The site considered here, on a HAD family phosphatase from Lentisphaerota, posed a problem of mixed chemistry. Nonpolar side chains lay among histidines, carboxylates, an arginine and exposed backbone groups, so a binder had to cover the greasy patches without depriving their polar neighbours of water or hydrogen-bond partners.

Target sequence: MPVAKNLKLLCFDLDGTVLAGGQPLSSANWQTLQALREAGVVLAAASGRNRQSLCKVLSPDTPLDYAIFSTGTGILRWEDKSIIRRQELSAAQVAAALQVLLERKIDVMVQDILPDNHIFHYRHFSQPENCSTDFFRRVEIYRDSCRQLPEPCVWQSPASQLLAVLPPDEQLFLDISALLQDFSVVRSTSPLDNTSIWMEIFAPGVNKSSGAAWLAEQLADSQGRTVDTYALGNDHNDLDLLHWAGQALVAARSPWELRRHFPALSSPPEQSLPEAAERWDLFA

The starting design was a helical minibinder of 91 residues: SKDVEREEENFHAAKRDPEFFSSLYKAIKTGDFESFKKKYKGYLTDKQLDYAKKFVDGQRKINERLGGKFSRKDLSMHYYFLLAGLSLLVG

Structure prediction before any mutation:
């Protein structure tokens, strides 16, 4: 009996992977996405960006099937922008995570639930002259969409995530992460200063790989086909996705911690998708 | 360096062991981390084993909250996040 062709699912990070330095998708990457969709490859973006921020970098007509956003807190069906999956922190979970962070005087933001998860409440403990400028830049950028956390903090609301802003101290990140084992904790490098560490705290089980796995399962069930998985990434917050995928490639300038575990692209972000499609023979 | 290359090779050997996932699952369900440690101490560094212990302890708390109903699906939701953490501890 002939075996039906497997469905291909390509999951890709945005910033630093297929998007270069605040630029929209290049013509080459756009055309590759369009051709891949026409060839029957299912396309999913996998990003840490909240819903509002994601839509600022991807036009509505982008050749895309799904977007895993806020690191898997939500999944959009791109055609109609509907949220087809959401996993958020309960008020009790937010209060527990806040207690760990506030006791240690860590600058923190609590992000509202979907879909307006760019709105947040914040607390900082560092003076502007003594702390990372990343935190104050984010507060300034979102001035009309944020409030200070109440004092004393009696938090009673759910959230999409928390964001703690740390100095560039990997051991500090790991030490605090060990105190938050009941949560999904993701490390990112601040896009605002490229040095501060973002500690993103999500509901248990939320990460790029679990979002992608859920999507692959939905596709397999609805189509009655095996799903071959491919992932592109460039930073620490992609490691789970890269380890999950059947085949993975990383951006040419990815940290050595990624390049030592996964083959790397030679092309810059503007040419990443044509190279990946060729190396994986995605049109076959 | 050669030490880092050896740690990377050993990590990948553990990751590719078809019993790696099920050994973690057994440690979570039974509380016997020492069997896991004995099996993988030649592949994972002490830092990686300490990280895995903390992971198992956290998942055991989840199992307790689930009334002992923690499943392989529950583990799979966090498994690749564990692999990400272990890979960062190489070197």
């Amino acid at each position: 009996m002939p075996v039906a062709k497997n469905l291909k699912l390509l999951c890709f990070d945005l910033d630093g992977t297929v998007l270069a330095g605040g630029q929209p998708l290049s013509s080459a990457n756009w055309q590759t996405l369009q051709a891949l969709r026409e060839a029957g490859v299912v396309l999913a973006a996998a990003s840490g960006r909240n819903r509002q921020s994601l839509c600022k970098v991807l036009s509505p007509d982008t050749p895309l099937d799904y977007a895993i956003f806020s690191t898997g807190t939500g999944i959009l069906r791109w055609e109609d922008k509907s949220i087809i999956r959401r996993q958020e922190l309960s008020a009790a979970q937010v209060a527990a995570a806040l207690q760990v962070l506030l006791e240690r005087k860590i600058d923190v933001m609590v992000q509202d639930i979907l879909p307006d998860n760019h709105i947040f409440h914040y607390r900082h403990f560092s003076q502007p002259e003594n702390c990372s400028t990343d935190f104050f830049r984010r507060v300034e950028i979102y001035r009309d969409s944020c409030r200070q956390l109440p004092e004393p903090c009696v938090w009673q609301s759910p959230a999409s995530q928390l964001l703690a802003v740390l100095p560039p101290d990997e051991q500090l990140f790991l030490d605090i992460s060990a105190l938050l084992q009941d949560f999904s904790v993701v490390r990112s490098t601040s896009p605002l200063d490229n040095t501060s560490i973002w500690m993103e705290i999500f509901a248990p089980g939320v990460n790029k790989s679990s979002g992608a796995a859920w999507l692959a399962e939905q596709l397999a069930d609805s189509q009655g086909r095996t799903v071959d998985t491919y992932a592109l990434g460039n930073d620490h917050n992609d490691l789970d996705l890269l380890h999950w995928a059947g085949q993975a490639l990383v951006a040419a300038r990815s940290p050595w911690e990624l390049r030592r575990h996964f083959p790397a692209l030679s092309s810059p972000p503007e040419q990443s998708l044509p190279e990946a499609a060729e190396r994986w023979d995605l049109f076959a | 360096s050669k030490d880092v290359e050896r740690e990377e090779e050993n990590f990948h050997a553990a990751k590719r062991d078809p019993e790696f996932f099920s050994s973690l699952y057994k440690a979570i369900k039974t509380g016997d981390f020492e069997s896991f440690k004995k099996k993988y101490k030649g592949y994972l560094t002490d830092k990686q084993l300490d990280y895995a212990k903390k992971f198992v302890d956290g998942q055991r708390k989840i199992n307790e909250r689930l009334g002992g109903k923690f499943s392989r699906k529950d583990l799979s939701m966090h498994y690749y996040f564990l692999l990400a953490g272990l890979s960062l501890l190489v070197g």

Each candidate carried a replacement made in the working design, meaning the best design up to that point, and was compared with it. Every structure and binding outcome described here was predicted by computation, and none was measured.

## Candidate 1: E8V

E8V greatly increased predicted affinity. In binder helix 1, Glu8 had rested against the target's Arg260 and formed a salt bridge with it. Valine gave up the charge pair but touched both Arg260 and His261, while the binder's His12 and Val90 lost some packing on those residues. A compact nonpolar group apparently suited this spot better than a carboxylate, which is costly to remove from water. E8V was carried forward.

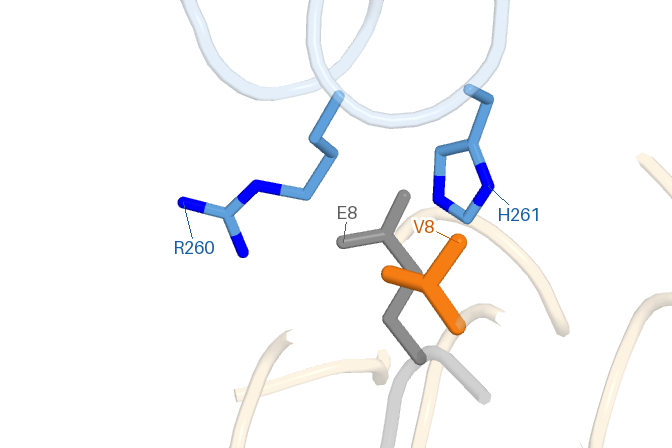
E8V beside target Arg260 and His261, with the old side chain in gray, the new one in orange and target residues in blue. Throughout, dashed lines are the polar contacts of just the one model drawn; some don't hold up in repeat predictions, and the text doesn't count them.

## Candidate 2: R65H

The calculation strongly disfavored R65H. Arg65, in binder helix 4, only grazed the target's Asp182 in the working design, although the two had formed a salt bridge in the starting complex. With histidine, no reliable binding arrangement emerged. A shorter, mostly neutral side chain may have lost a useful electrostatic attraction, but so faint a contact did not fully explain the effect. Arg65 was kept.

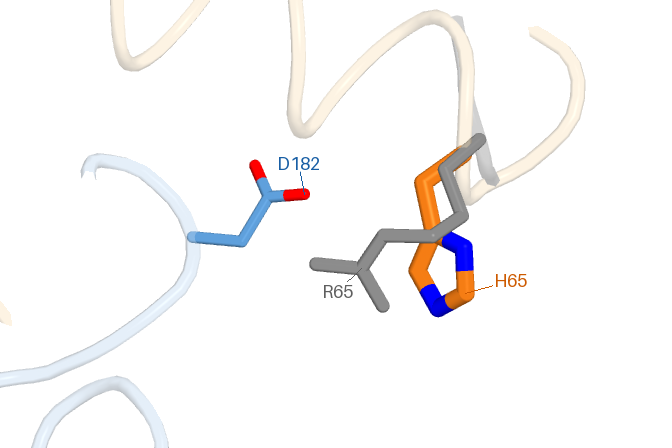
R65H near target Asp182, with the variant laid onto the earlier design's pose.

## Candidate 3: F11H

With F11H, predicted affinity decreased sharply. Phe11 of binder helix 1 had lain against the target's His243 and His261, and the histidine variant could not be placed on the target with confidence. Histidine is also a flat ring, but smaller and more polar, which suggested that this position needed a hydrophobic face. Phe11 stayed.

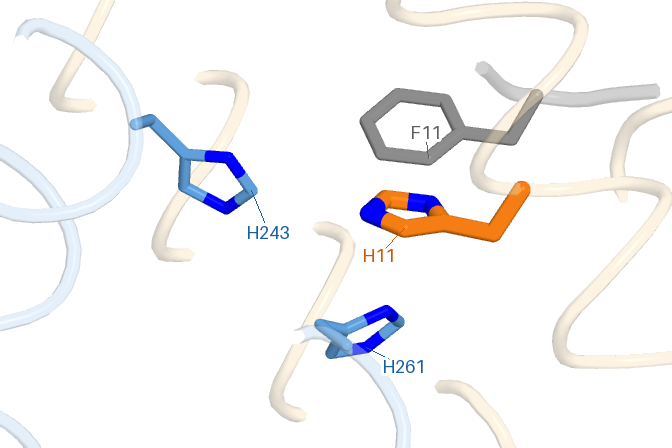
F11H with target His243 and His261.

## Candidate 4: Y80R

Y80R was expected to reduce affinity greatly. From binder helix 5, Tyr80 had covered the target's Asp240, His243 and Trp244, whereas arginine retained only Trp244. The binder's Met77 also lost its backbone hydrogen bond to target Asn207, and packing against His243 passed from binder Leu83 to Ser87. Although Asp240 offered an opposite charge, no salt bridge formed, and the broad ring was probably what mattered. The replacement was dropped.

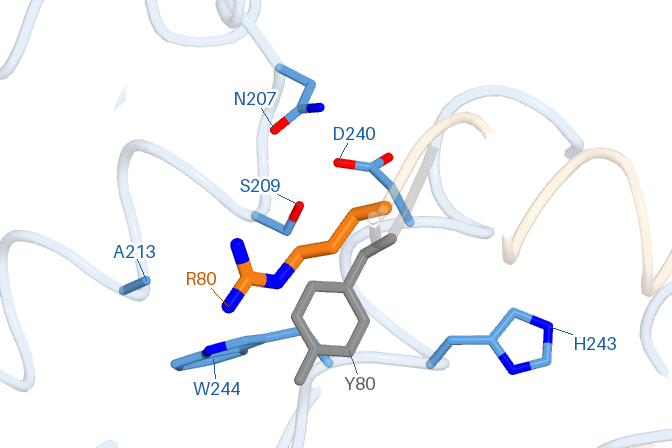
Y80R among target residues including Asn207, Asp240, His243 and Trp244.

## Candidate 5: G91N

G91N left predicted affinity essentially unchanged. Gly91, the binder's last residue, made only glancing contact with the target's Arg260, and asparagine merely brushed Arg260 and Trp256. A polar side chain on a terminal loop probably remained in water, with little to gain or lose. The working design retained glycine.

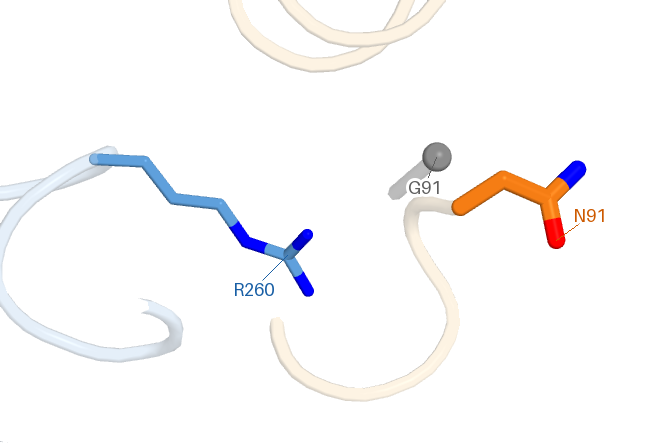
G91N next to target Arg260.

## Candidate 6: S87D

S87D was heavily disfavored by the calculation. Ser87, in binder helix 5, had hydrogen-bonded to the target's His243 and, through its backbone, to His261. Aspartate bonded to both histidines, touched target Leu239, and added a salt bridge and a backbone hydrogen bond to Arg260. These richer contacts did not explain the result. One possibility was that partly burying a carboxylate cost more than its new interactions repaid. Ser87 remained.

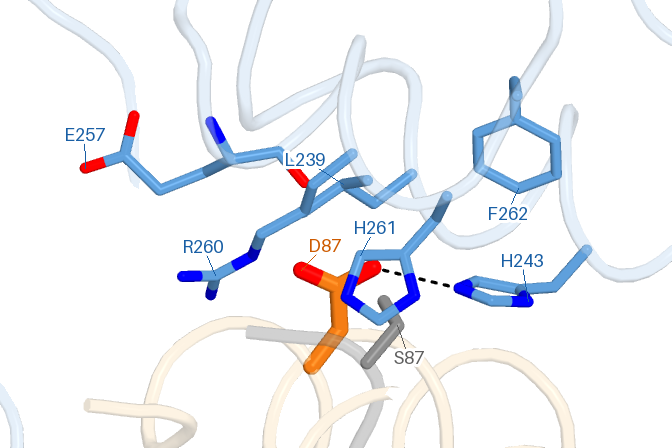
S87D with nearby target residues, including Leu239, His243, Arg260 and His261.

## Candidate 7: Y80W

The calculation was indifferent to Y80W. Tryptophan preserved the tyrosine's contacts with target Asp240, His243 and Trp244 and extended to Ser209, while the binder's Lys15 and Ser87 made further contact with His243. Set beside Y80R, this suggested that the patch called for an aromatic ring but offered no reward for a larger one. Tyr80 was retained.

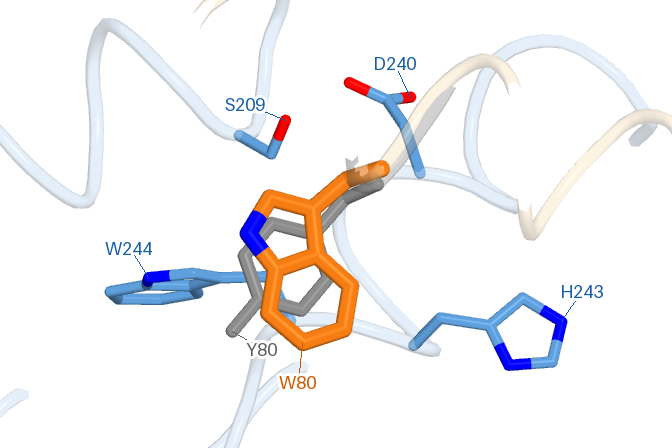
Y80W against target Ser209, Asp240, His243 and Trp244.

## Candidate 8: A84L

A84L caused a large decrease in predicted affinity. The methyl group of Ala84, on binder helix 5, had nestled against the target's Leu239 and Asp240. Leucine touched only Leu239, and binder Met77 gained contact with target Pro204 while losing its backbone hydrogen bond to Asn207. When a larger side chain loses a partner, crowding is a likely cause, and here it may have shifted the helix. Alanine was kept.

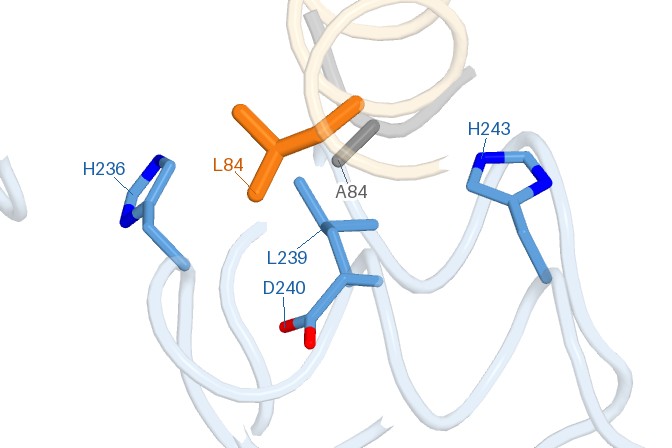
A84L facing target His236, Leu239, Asp240 and His243.

## Candidate 9: G58Y

G58Y was expected to reduce affinity. Gly58, in binder helix 4, had scarcely reached the target's Gln181. Tyrosine leaned on that residue and hydrogen-bonded to its backbone, but the bond between binder Met77 and target Asn207 disappeared. The added bulk may have disturbed the wider fit more than the local contact helped it. The candidate was set aside.

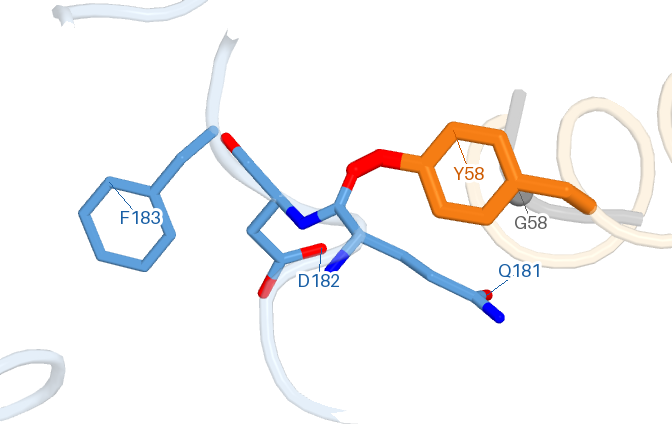
G58Y alongside target Gln181, Asp182 and Phe183.

## Candidate 10: S87L

Predicted affinity decreased steeply with S87L. The variant had no dependable modelled position on the target, so its contacts could not be assessed. Leucine lacks the hydroxyl with which binder Ser87 had bonded to target His243, and it needs much more room. Together with S87D, this pointed to a preference for a small, neutral, polar residue, and serine again stayed.

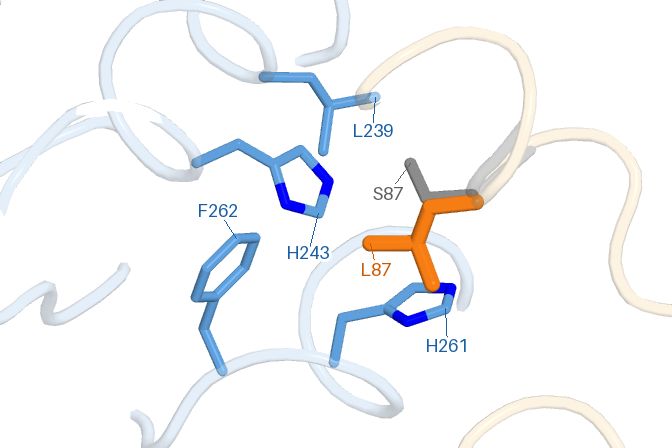
S87L laid onto the earlier design's pose, with target Leu239, His243, His261 and Phe262.

## Candidate 11: N10R

N10R made no appreciable difference to predicted affinity. Although position 10 adjoined Phe11 in binder helix 1, neither asparagine nor arginine made lasting contact with the target. Successive side chains in a helix point about 100 degrees apart, so this one probably faced away from the site. The replacement was not adopted.

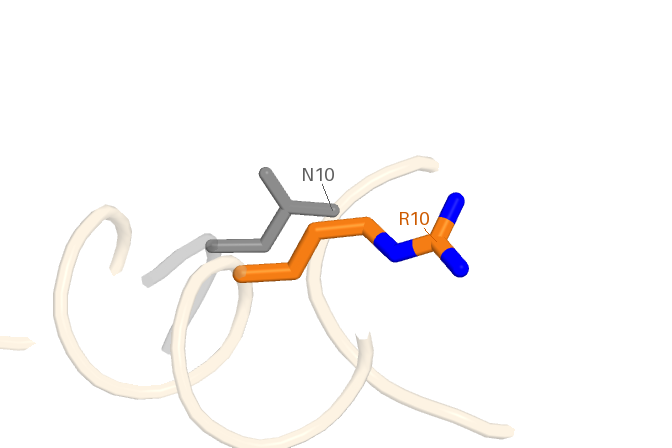
N10R, with no target residue close enough to be drawn.

## Candidate 12: G85K

G85K was favored by the calculation. Neither glycine nor lysine at this position in binder helix 5 touched the target consistently, and binder Met77 lost its backbone hydrogen bond to target Asn207, so the contacts did not account for the gain. Lysine has a much higher helix propensity than glycine and may have steadied the helix. The result also implied that the Met77 bond was dispensable. G85K joined E8V in the working design.

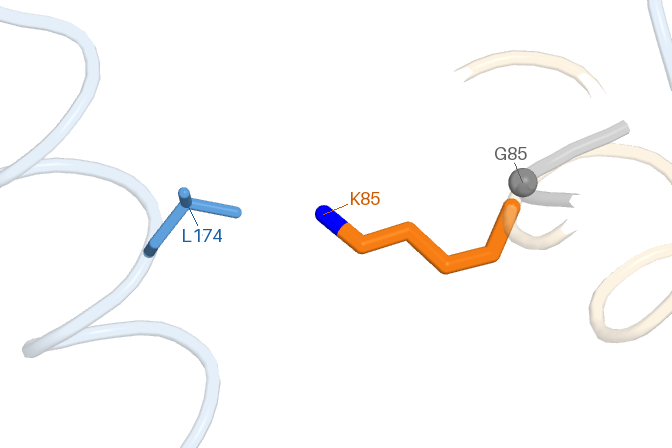
G85K near target Leu174.

## Candidate 13: F81N

F81N was expected to enhance affinity. Phe81, in binder helix 5, had rested on Val185 and Val186 in a target strand, whereas asparagine hydrogen-bonded to the target's Ser184 and Asn207. Binder helix 4 also became more involved: Tyr51 met target Leu174, and both Gln59 and the backbone of Lys54 bonded to target Gln181. In exchange, binder Ala84 lost contact with Asp240, and binder Leu88 lost its packing against Leu239 and Glu257.

The smaller amide seemed to satisfy polar groups on the target while letting the binder settle differently. F81N was carried forward with E8V and G85K.

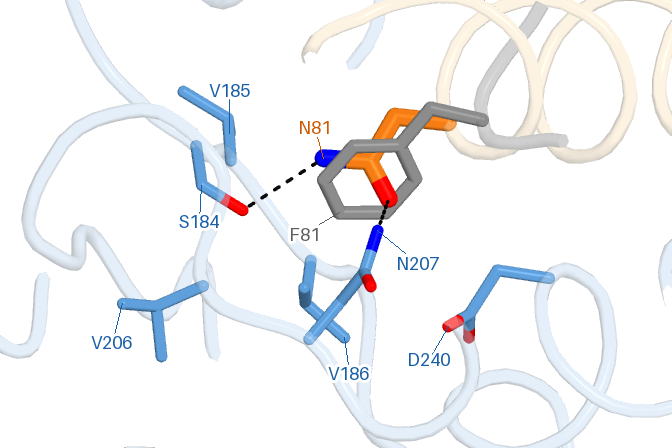
F81N among target residues including Ser184, Val185, Val186 and Asn207.

## Candidate 14: L88N

L88N was neutral in the calculation. Leu88, near the end of binder helix 5, by now made only fleeting contact with the target's Glu170, Leu174, His236 and Leu239. Asparagine hydrogen-bonded to Glu170 and His236, but binder Val4 and Val90 lost their respective contacts with target Arg260 and His261. The gains and losses may have cancelled, and Leu88 was kept.

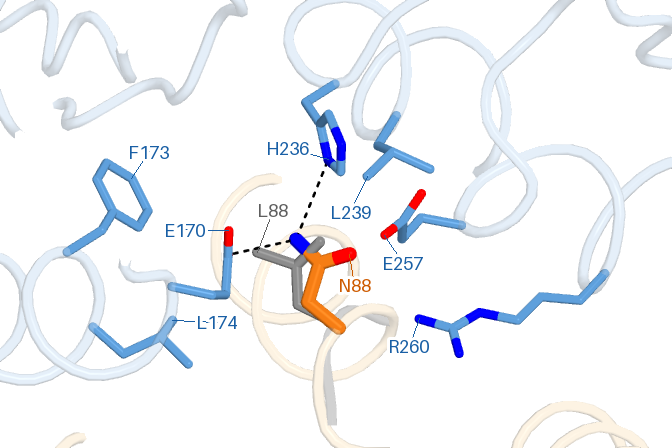
L88N with surrounding target residues, including Glu170, Leu174, His236 and Leu239.

## Candidate 15: K85Q

Predicted affinity held about level with K85Q. In the working design, which now contained Asn81, binder Lys85 lay along the target's Phe173, Leu174 and Ser177 and hydrogen-bonded to the backbone of Val185. Glutamine kept only Leu174. Binder Leu88 regained packing on target His236, Leu239 and Glu257, while binder Lys54 lost its bond to Gln181 and Ser87 its contact with Leu239. This tolerance fitted the idea that a helix-friendly residue mattered more here than a positive charge. Lys85 stayed.

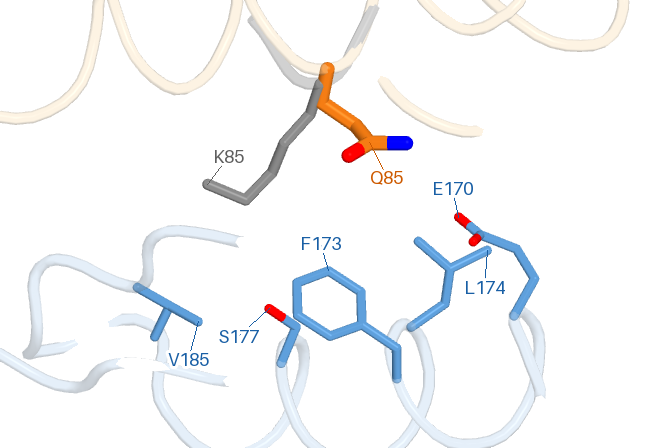
K85Q beside target Glu170, Phe173, Leu174, Ser177 and Val185.

## Candidate 16: V8Y

V8Y greatly decreased predicted affinity. Like valine, tyrosine in binder helix 1 touched the target's Arg260 and His261, and it added a hydrogen bond to the Arg260 backbone. Elsewhere, binder Leu88 gained contact with target Leu239, and binder Lys54 lost its bond to Gln181. These changes offered no clear explanation, but valine's advantage over both glutamate and tyrosine suggested a spot suited to a compact nonpolar group. Val8 was retained.

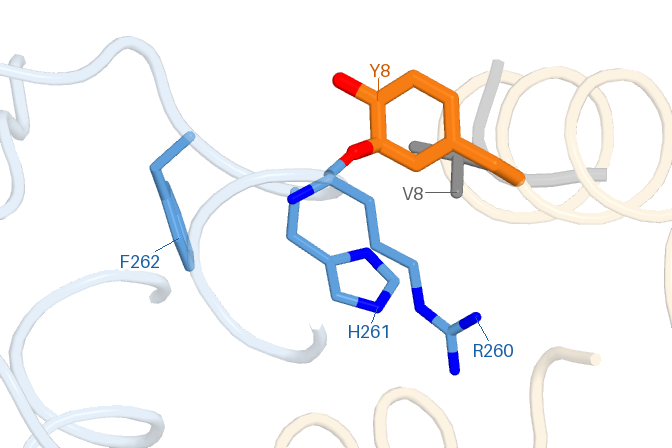
V8Y with target Arg260, His261 and Phe262.

## What the predictions favored

The best design was candidate 13, E8V+F81N+G85K. Its interface was modelled with confidence, and its predicted affinity was far above that of the starting design.

Final sequence: SKDVEREVENFHAAKRDPEFFSSLYKAIKTGDFESFKKKYKGYLTDKQLDYAKKFVDGQRKINERLGGKFSRKDLSMHYYNLLAKLSLLVG

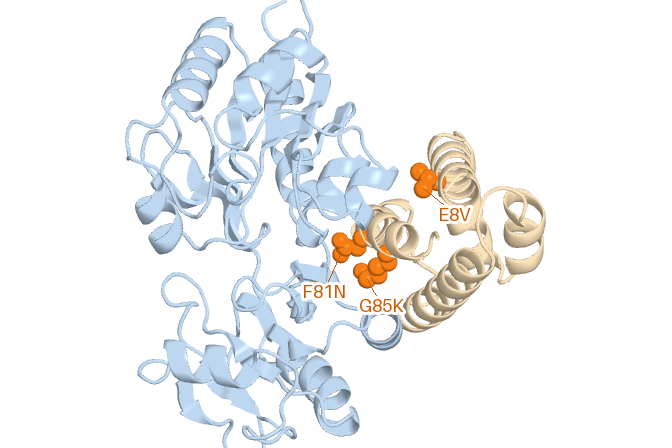
The whole final complex, with the target in pale blue, the binder in pale orange and the side chains that differ from the start as orange spheres.

The predictions favored a binder whose helices 1 and 5 fitted closely around the target's His243, Arg260 and His261. On helix 1, that meant a compact nonpolar residue at position 8 and a hydrophobic ring at 11. On helix 5, it meant tyrosine or tryptophan at 80, a small hydrogen-bonding amide at 81, a side chain as small as alanine at 84, a helix-forming residue at 85 and serine at 87. Helix 4 extended the interface to the target's Gln181 and Asp182, with arginine preferred to histidine at binder position 65. Positions 10, 88 and 91 each tolerated the one replacement tried.

The calculation disfavored bulk at binder positions 8, 58, 84 and 87, carboxylates at 8 and 87, a more polar ring at 11 and loss of the ring at 80. Extra salt bridges and hydrogen bonds were a poor guide by themselves, and predicted affinity appeared to depend more on whether each side chain matched the size and polarity of the space it occupied.